Design review: a 63-residue minibinder against an esterase from Leeia

A tryptophan gives this site its character: a broad aromatic side chain on a helix, with an arginine nearby and methionines and alanines making up much of the surrounding surface. The target is an esterase from Leeia, and the sequence shown may be one domain of it.

Target sequence: MLIYLHGFQSSPRSWKAVQLGQYLAGQARSDYRVPALPSRPMAAADALTQLIEAQQTPLCLIGSSLGGFYSLWLAERYGLPAILINPGIHAARDLGRFQGHNVNPYTGEHYTLNELDLAVWQAMEVPVTRPERYWLMTQEGDEVLNYREGVSKLAGARQTVEAGGDHSFVGFERFFPEILTFAEQYACLPRRG

Starting binder sequence: MKTEAEQDREDLRLLVRFIIDFAKEFGGSNDPEAFAIFMRLYRLYMELEERVEASEAAERAAQ

Structure prediction before any mutation:
Amino acid sequence: MLIYLHGFQSSPRSWKAVQLGQYLAGQARSDYRVPALPSRPMAAADALTQLIEAQQTPLCLIGSSLGGFYSLWLAERYGLPAILINPGIHAARDLGRFQGHNVNPYTGEHYTLNELDLAVWQAMEVPVTRPERYWLMTQEGDEVLNYREGVSKLAGARQTVEAGGDHSFVGFERFFPEILTFAEQYACLPRRG
Amino acid sequence: MKTEAEQDREDLRLLVRFIIDFAKEFGGSNDPEAFAIFMRLYRLYMELEERVEASEAAERAAQ
Repeated sequence: MLIYLHGFQSSPRSWKAVQLGQYLAGQARSDYRVPALPSRPMAAADALTQLIEAQQTPLCLIGSSLGGFYSLWLAERYGLPAILINPGIHAARDLGRFQGHNVNPYTGEHYTLNELDLAVWQAMEVPVTRPERYWLMTQEGDEVLNYREGVSKLAGARQTVEAGGDHSFVGFERFFPEILTFAEQYACLPRRG
Repeated sequence: MKTEAEQDREDLRLLVRFIIDFAKEFGGSNDPEAFAIFMRLYRLYMELEERVEASEAAERAAQ
């Protein structure tokens, strides 16, 4: 099972999630899931832990931006492999400016972020202890996040670092065959504790 | 003598402060027990927040 985690103020309709799903369907793979993530981080954490703990098949995580941040947190928690695409590393710092009332532009959801929500993101910022389980995919031209933070955090992991590009990860579809191979090779049952 | 609503508001304030202080002290650890405790505190916060919101809505409706 490959689980795609979308970014902040996004949805399962993210073009990366949809295009990867189309590729996998063309490979006769139906073991692909893109959960809708609650905007508040504790609700997202609750939904994601329930989803992972309910799985009875080998898993691999893949996530973009904030979804990459969540993927790394879940991967360290449950002993899972993860593919991290232009990942956020310091979500509490990066999202602090969104304290107050917000509207998700994809879903129209109204939500409020406060100091507690930032504390939740801070608590989810974990060290990398098993870098051999991860594949970082990042582009140096990312205008939203500093790619060097991902490169440093994931030292010892497999890394694809491309000159140019942007936060959306230009040419993501080039990697679909390798993403499938990685997932098939590394997917494992979630470990509790 | 505090009302239940007044006690719930005070408890919510203290819980929020405790969760923030806990996150500062133990956030970023790979300790799954620390995060499990944090998730339990979050659930308590959600229950207490709901009670406080209901009490505040009832107070507004009575004005």

The tryptophan is the target's W73. Around it lie the helix residues M42, A45, D46, T49 and R77, and a second group made up of E115, L116, A119, V120, A123 and M124. The loop residues R40, N114 and V126 complete the site. It is therefore largely greasy, with charge at D46, E115 and the two arginines.

The starting binder meets this surface with two helices and the loop between them. From helix 1, I19 packs on L116, I20 on E115 and A23 on A119. In the loop, N30 touches P127. From helix 2, F35 reaches W73, A123 and M124, while F38, M39 and Y42 gather around M42, R43 forms a salt bridge with D46, and Y45 packs on L116.

The structures and the binding outcomes alike come from a structure prediction model and its scoring of the interface; nothing here has been measured. Each trial is compared with the parent sequence, meaning the best design so far, and its replacements are kept only if the new design is predicted to do better.

Trial 1. F38Y + Y42R, both on helix 2, is predicted to weaken binding, and the parent sequence stays as it is. In the parent, F38 packs on the target's M42, V120 and A123, while Y42 packs on M42 and its side chain hydrogen-bonds to the backbone of A43. The model gives neither new side chain a reliable position, so their contacts can't be described. A likely reason is that the pair brings a hydroxyl and a positive charge to a mostly greasy patch, though the trial can't say which replacement matters more.

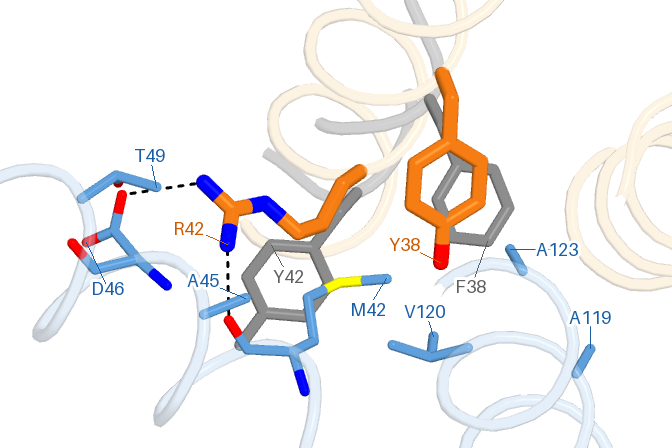
Close-up of F38Y and Y42R, with the old side chains in gray, the new ones in orange and the target's residues, including M42, V120 and A123, in blue. These views use one predicted model apiece and draw its polar contacts as dashes; the text goes by what most predictions agree on, which may be fewer bonds.

Trial 2. N30F, in the loop between the helices, leaves predicted binding about unchanged, so it is not carried forward. N30 rests against the target's P127; F30 packs on A123 instead. Elsewhere, the binder's M39 loses its contact with A45. The larger aromatic ring finds a greasy neighbor, but one contact seems to have been exchanged for another with no net gain.

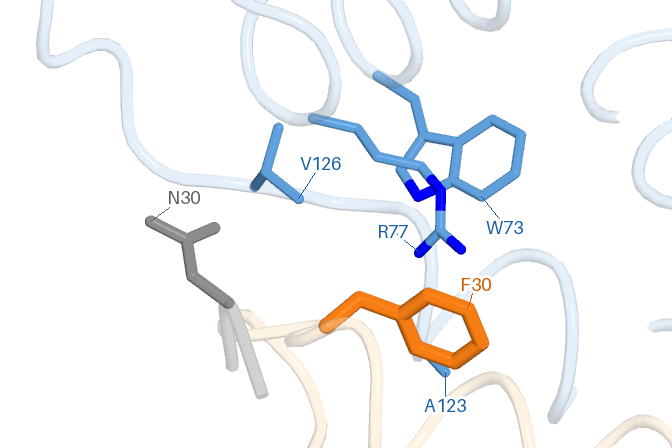
Close-up of N30F, with the old binder laid onto the new pose, near the target's W73, R77, A123 and V126.

Trial 3. A23S, on helix 1, performs about the same as the parent sequence in silico and is not kept. Both the alanine and the serine pack on the target's A119, while M39 again loses its contact with A45. The two side chains are close in size, which probably explains why so little changes; the added hydroxyl gains no listed partner on the target.

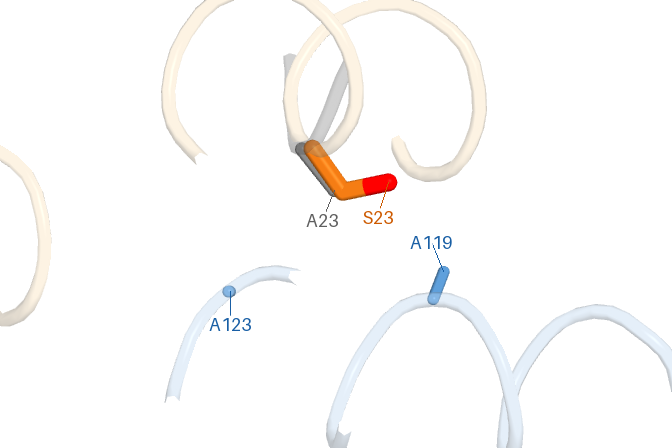
Close-up of A23S beside the target's A119 and A123.

Trial 4. I19L + Y42W, one replacement on each helix, is predicted to strengthen binding by a large margin, and both enter the parent sequence. L19 still packs on the target's L116, as I19 did. W42 gives up the tyrosine's hydrogen bond to the backbone of A43 but packs on both M42 and A43. F35 also gains contacts with M42 and T49, while F38 loses A123 and M39 loses A45. The larger aromatic surface of tryptophan may suit this greasy patch, but the two replacements arrive together and the gain can't be divided between them.

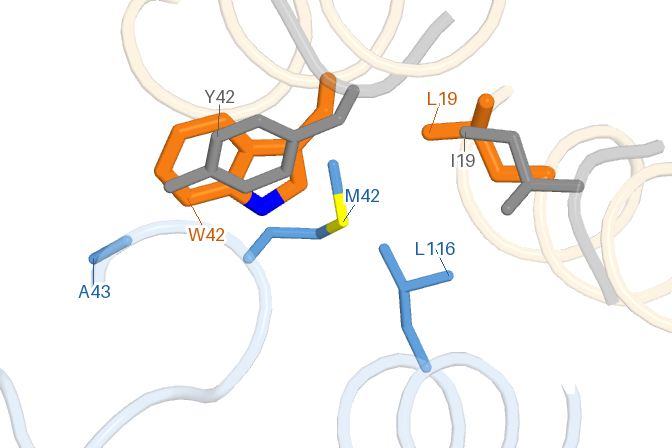
Close-up of I19L and Y42W with the target's M42, A43 and L116.

Trial 5. L19Q + F35L, again one on each helix, underperforms the parent sequence in silico and is set aside. Q19 keeps its contact with the target's L116. At the other position, F35 packs on M42, A45, T49, W73 and R77, whereas L35 keeps only W73 and R77. W42 shifts as well, gaining R40 and L116 and losing A43. The smaller side chain at position 35 covers less of the target, a plausible cost, although the polar glutamine may contribute too.

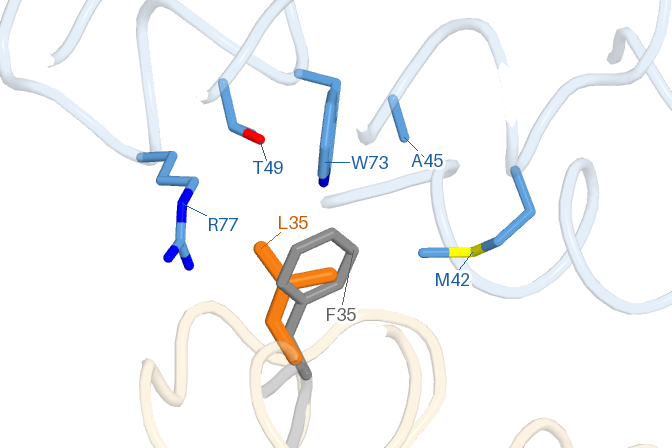
Close-up of F35L with the target's M42, A45, T49, W73 and R77.

Trial 6. G27K, where helix 1 gives way to the loop, is less likely to bind, by the model, and the glycine stays. G27 makes only slight contact with the target's A123. K27 packs on Q122, but I20 loses A119 and F35 loses A45. One reading is that a long side chain here disturbs the neighboring packing more than its own new contact repays.

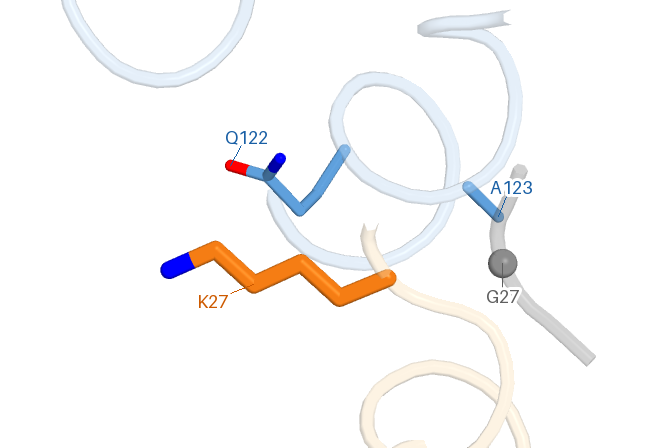
Close-up of G27K near the target's Q122 and A123.

Trial 7. A23I + E49H, on helix 1 and helix 2, is predicted to weaken binding, so neither is carried forward. I23 keeps the alanine's contact with the target's A119 and adds A123. E49 forms a salt bridge with the target's R40, and H49 has no lasting contact in its place; Y45 also loses its hydrogen bond to N114. The missing acid is a reasonable suspect, but this trial alone can't separate it from the bulkier side chain at position 23.

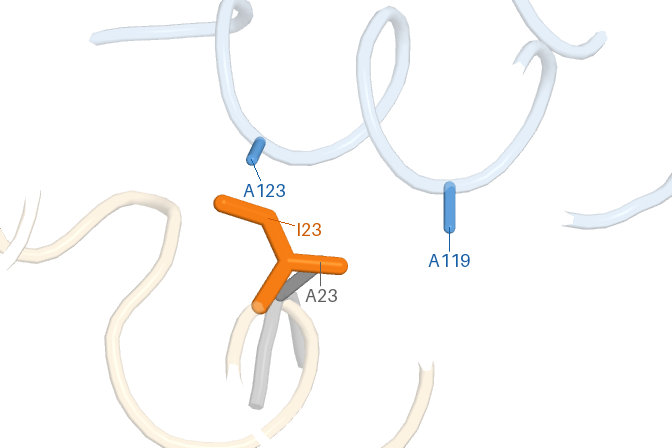
Close-up of A23I with the target's A119 and A123.

Trial 8. F38W + Y45S, both on helix 2, is predicted to be far weaker than the parent sequence and is not kept. Before the change, F38 packs on the target's M42 and V120, while Y45 packs on L116 and hydrogen-bonds to R40 and N114. Neither new side chain is placed with confidence. Serine is much smaller than tyrosine and tryptophan is larger than phenylalanine, so a poor fit at either position could be responsible.

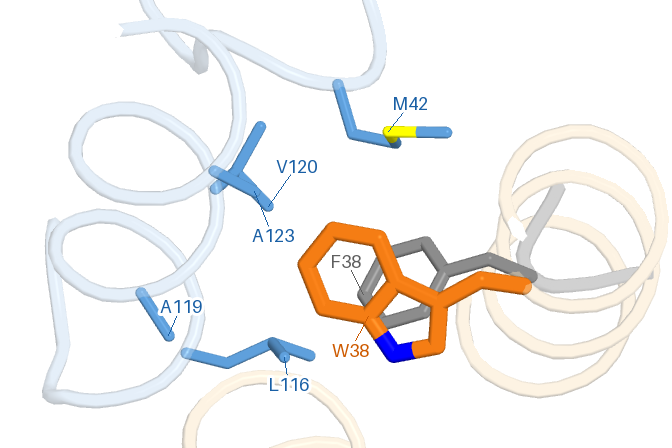
Close-up of F38W with the target's M42, L116, A119, V120 and A123.

Trial 9. L19K + Y45R, one on each helix, falls far below the parent sequence in predicted binding, and both are dropped. L19 packs on the target's L116, and Y45 joins a contact with that same leucine to hydrogen bonds with R40 and N114. The model settles on no dependable position for K19 or R45. Both replacements bring positive charge close to a leucine, and R45 would also face the like charge of R40; either could plausibly hurt.

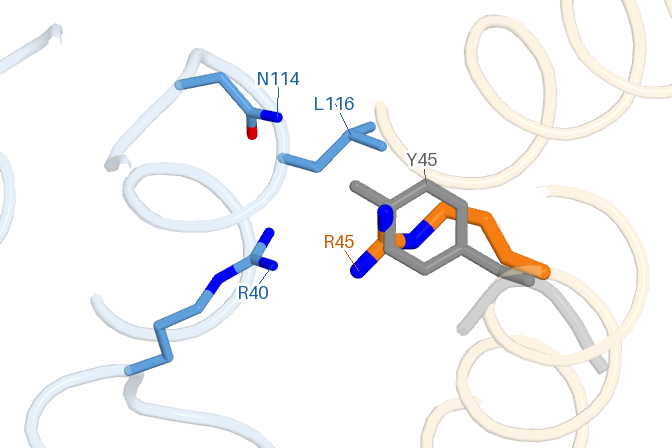
Close-up of Y45R with the target's R40, N114 and L116.

Trial 10. F35Y, on helix 2, comes out about level with the parent sequence by the model, and the phenylalanine is retained. Y35 still packs on the target's M42, T49, W73 and R77, losing only A45. Keeping an aromatic ring of similar size probably preserves most of the packing, while the extra hydroxyl brings no listed hydrogen bond.

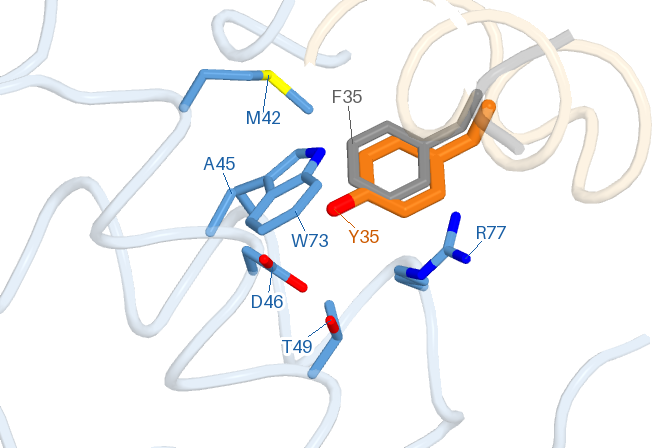
Close-up of F35Y with the target's M42, A45, D46, T49, W73 and R77.

Trial 11. S29P, in the loop, is predicted to strengthen binding, and P29 joins the parent sequence. Neither the serine nor the proline holds a lasting contact with the target, and the only listed change is that F35 loses A45. The contacts therefore don't explain the gain. Proline does restrict the backbone, so a steadier loop is possible, but that remains a guess.

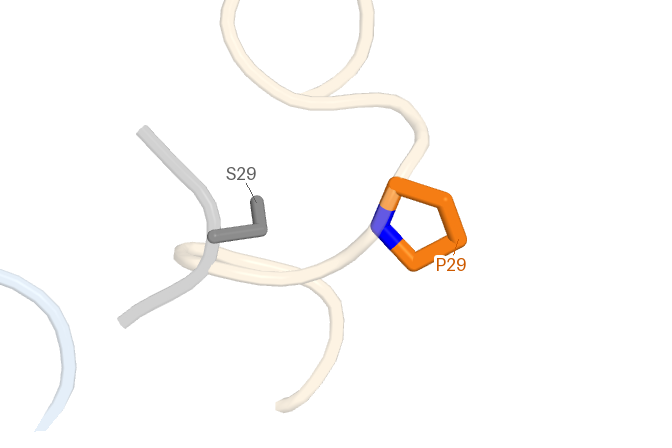
Close-up of S29P, with the old binder laid onto the new pose and no target residue near enough to be drawn.

Trial 12. E49H, on helix 2, is predicted to weaken binding, and the glutamate stays. The replacement is made alone this time. E49 forms a salt bridge with the target's R40, and H49 makes no lasting contact. Losing the negative charge opposite an arginine is the simplest explanation, and it suggests that E49H could have contributed to the weaker result in trial 7.

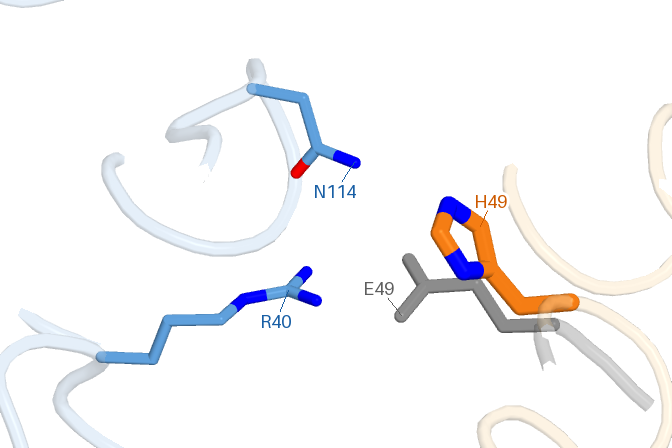
Close-up of E49H with the target's R40 and N114.

Trial 13. L19R + F35H, one on each helix, is far less likely to bind than the parent sequence, by the model, and is discarded. L19 packs on the target's L116, and F35 on M42, T49, W73 and R77. Neither new side chain has a trustworthy modelled position. Both are more polar than the residues they replace, which seems a poor match for greasy neighbors, but their separate effects remain unknown.

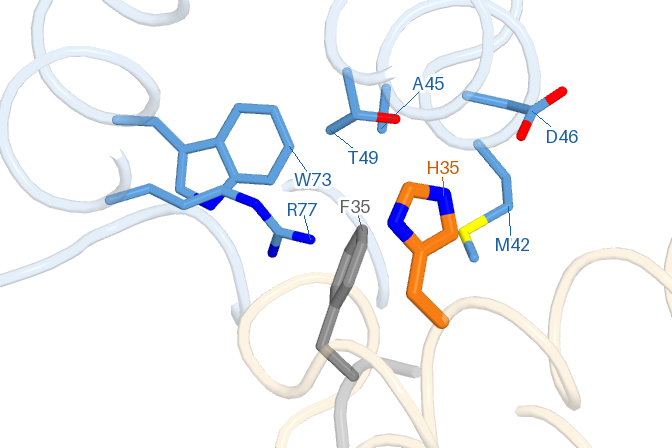
Close-up of F35H with the target's M42, A45, D46, T49, W73 and R77.

Trial 14. M39K, on helix 2, outperforms the parent sequence in silico, and K39 is carried forward. M39 packs on the target's M42, A45 and D46. K39 loses A45, keeps the other two and adds a salt bridge with D46. Pairing a positive charge with this acid while still touching M42 is the likely source of the gain.

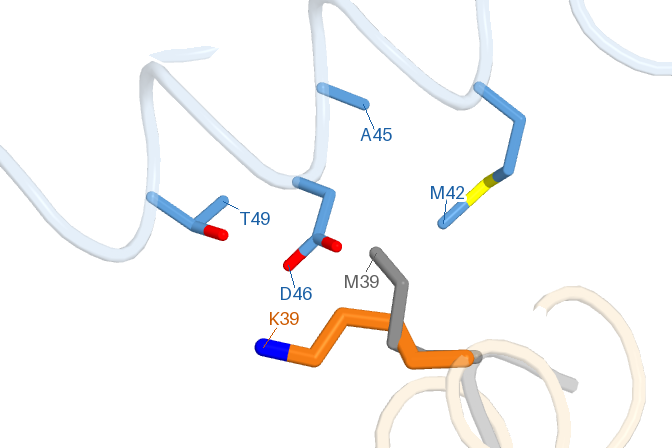
Close-up of M39K with the target's M42, A45, D46 and T49.

Trial 15. F26Q + E49D, on helix 1 and helix 2, is predicted to weaken binding severely, and neither is kept. F26 packs on the target's A123, and E49 forms its salt bridge with R40. The model can't place either new side chain reliably. Aspartate keeps the charge but is shorter than glutamate, and glutamine gives up an aromatic ring; either loss could matter.

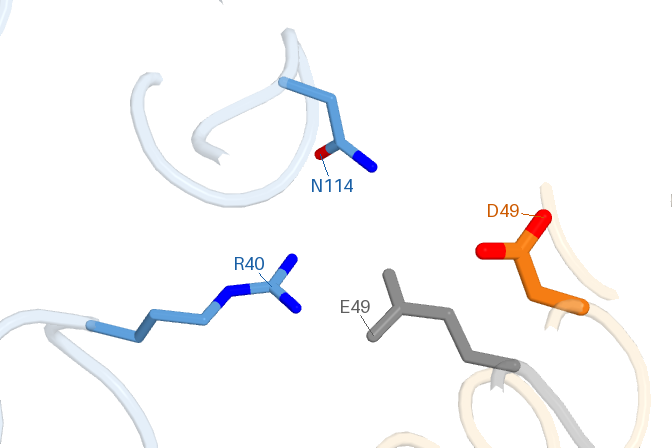
Close-up of E49D with the target's R40 and N114.

Trial 16. N30S + F38M, in the loop and on helix 2, is predicted to strengthen binding, and both enter the parent sequence. N30 has no lasting contact in this parent, whereas S30 hydrogen-bonds to the target's W73 and, through its side chain, to the backbone of A123. M38 keeps M42 but loses V120. The whole pose shifts: P29 now packs on W73 and V120 and its backbone hydrogen-bonds to R77, while F26 loses A123, F35 loses W73 and D31 loses a salt bridge with R77. The new loop contacts offer a plausible reason, but the trial can't credit either replacement alone.

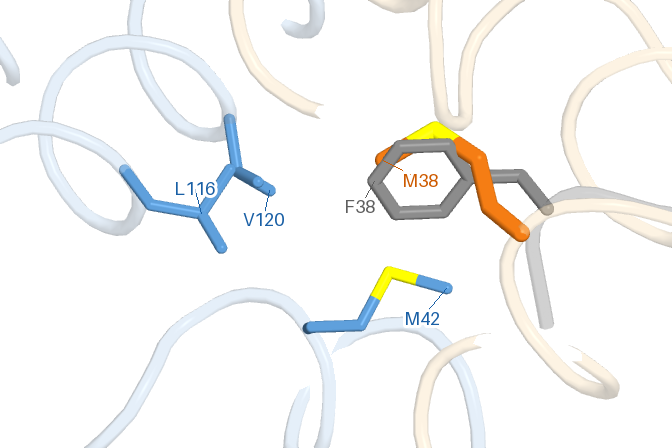
Close-up of F38M with the target's M42, L116 and V120.

Trial 17. L19A, on helix 1, is predicted to weaken binding, so the leucine remains. A19 still touches the target's L116. Around it, F35 gains R77, W42 and Y45 each gain R40, and K39 loses its salt bridge with D46. Alanine offers much less greasy surface than leucine, which probably accounts for at least part of the loss.

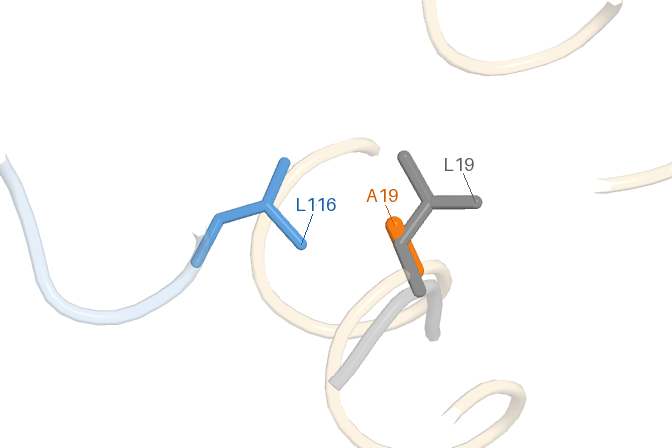
Close-up of L19A beside the target's L116.

Trial 18. I20Y, on helix 1, is less likely to bind than the parent sequence, by the model, and isoleucine stays. I20 packs on the target's E115, L116 and A119; Y20 keeps E115 and A119 but loses L116. The larger, more polar side chain seems to fit this position less well.

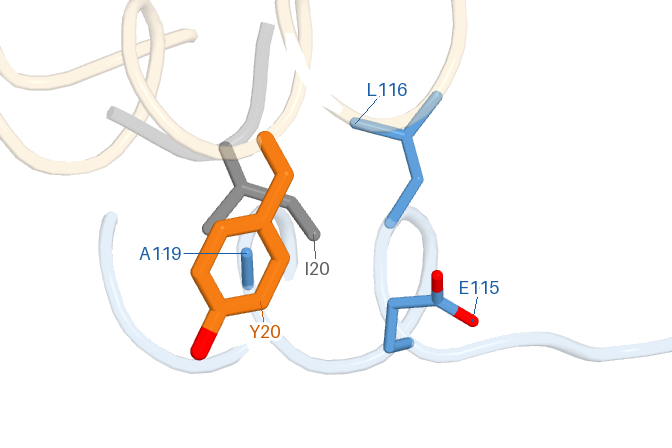
Close-up of I20Y with the target's E115, L116 and A119.

The best design overall is the parent sequence left standing after trial 18, which is the design from trial 16. It carries I19L, S29P, N30S, F38M, M39K and Y42W, and is predicted to bind far better than the starting binder, with a confidently modelled interface.

Final binder sequence: MKTEAEQDREDLRLLVRFLIDFAKEFGGPSDPEAFAIMKRLWRLYMELEERVEASEAAERAAQ

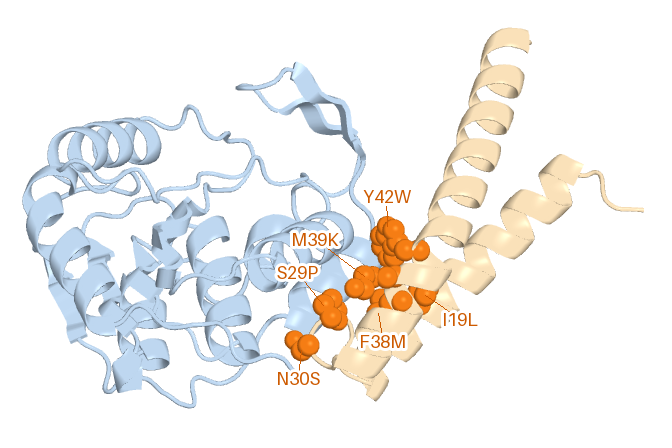
The whole final complex, with the target in pale blue, the binder in pale orange and the side chains that differ from the start shown as orange spheres.

What this target wants from a binder, as far as the predictions go, is greasy packing framed by a few well-placed charges. On helix 1, they favor leucine at position 19 against L116: alanine alone weakens binding, and the glutamine, lysine and arginine versions also do worse, though always with a second replacement. Isoleucine is preferred to tyrosine at position 20. Position 23 accepts alanine or serine about equally, while its isoleucine was tried only alongside E49H.

On helix 2, position 35 favors an aromatic side chain, with phenylalanine and tyrosine about equal; leucine and histidine fared worse, but only in pairs. Tryptophan at 42 and methionine at 38 belong to improved designs, yet neither was tested alone. Lysine at 39 has clearer support, as it was changed by itself and meets D46. Glutamate at 49 is favored opposite R40, since histidine alone weakens binding. Tyrosine at 45 touches L116, R40 and N114, but the case for keeping it rests on paired replacements.

In the loop, the predictions favor glycine over lysine at 27 and proline over serine at 29. Serine at 30 gains hydrogen bonds to W73 and A123, though its benefit can't be separated from that of M38. The main things to avoid are trimming the greasy side chain facing L116, placing positive charge near that leucine, and removing the acid that faces R40.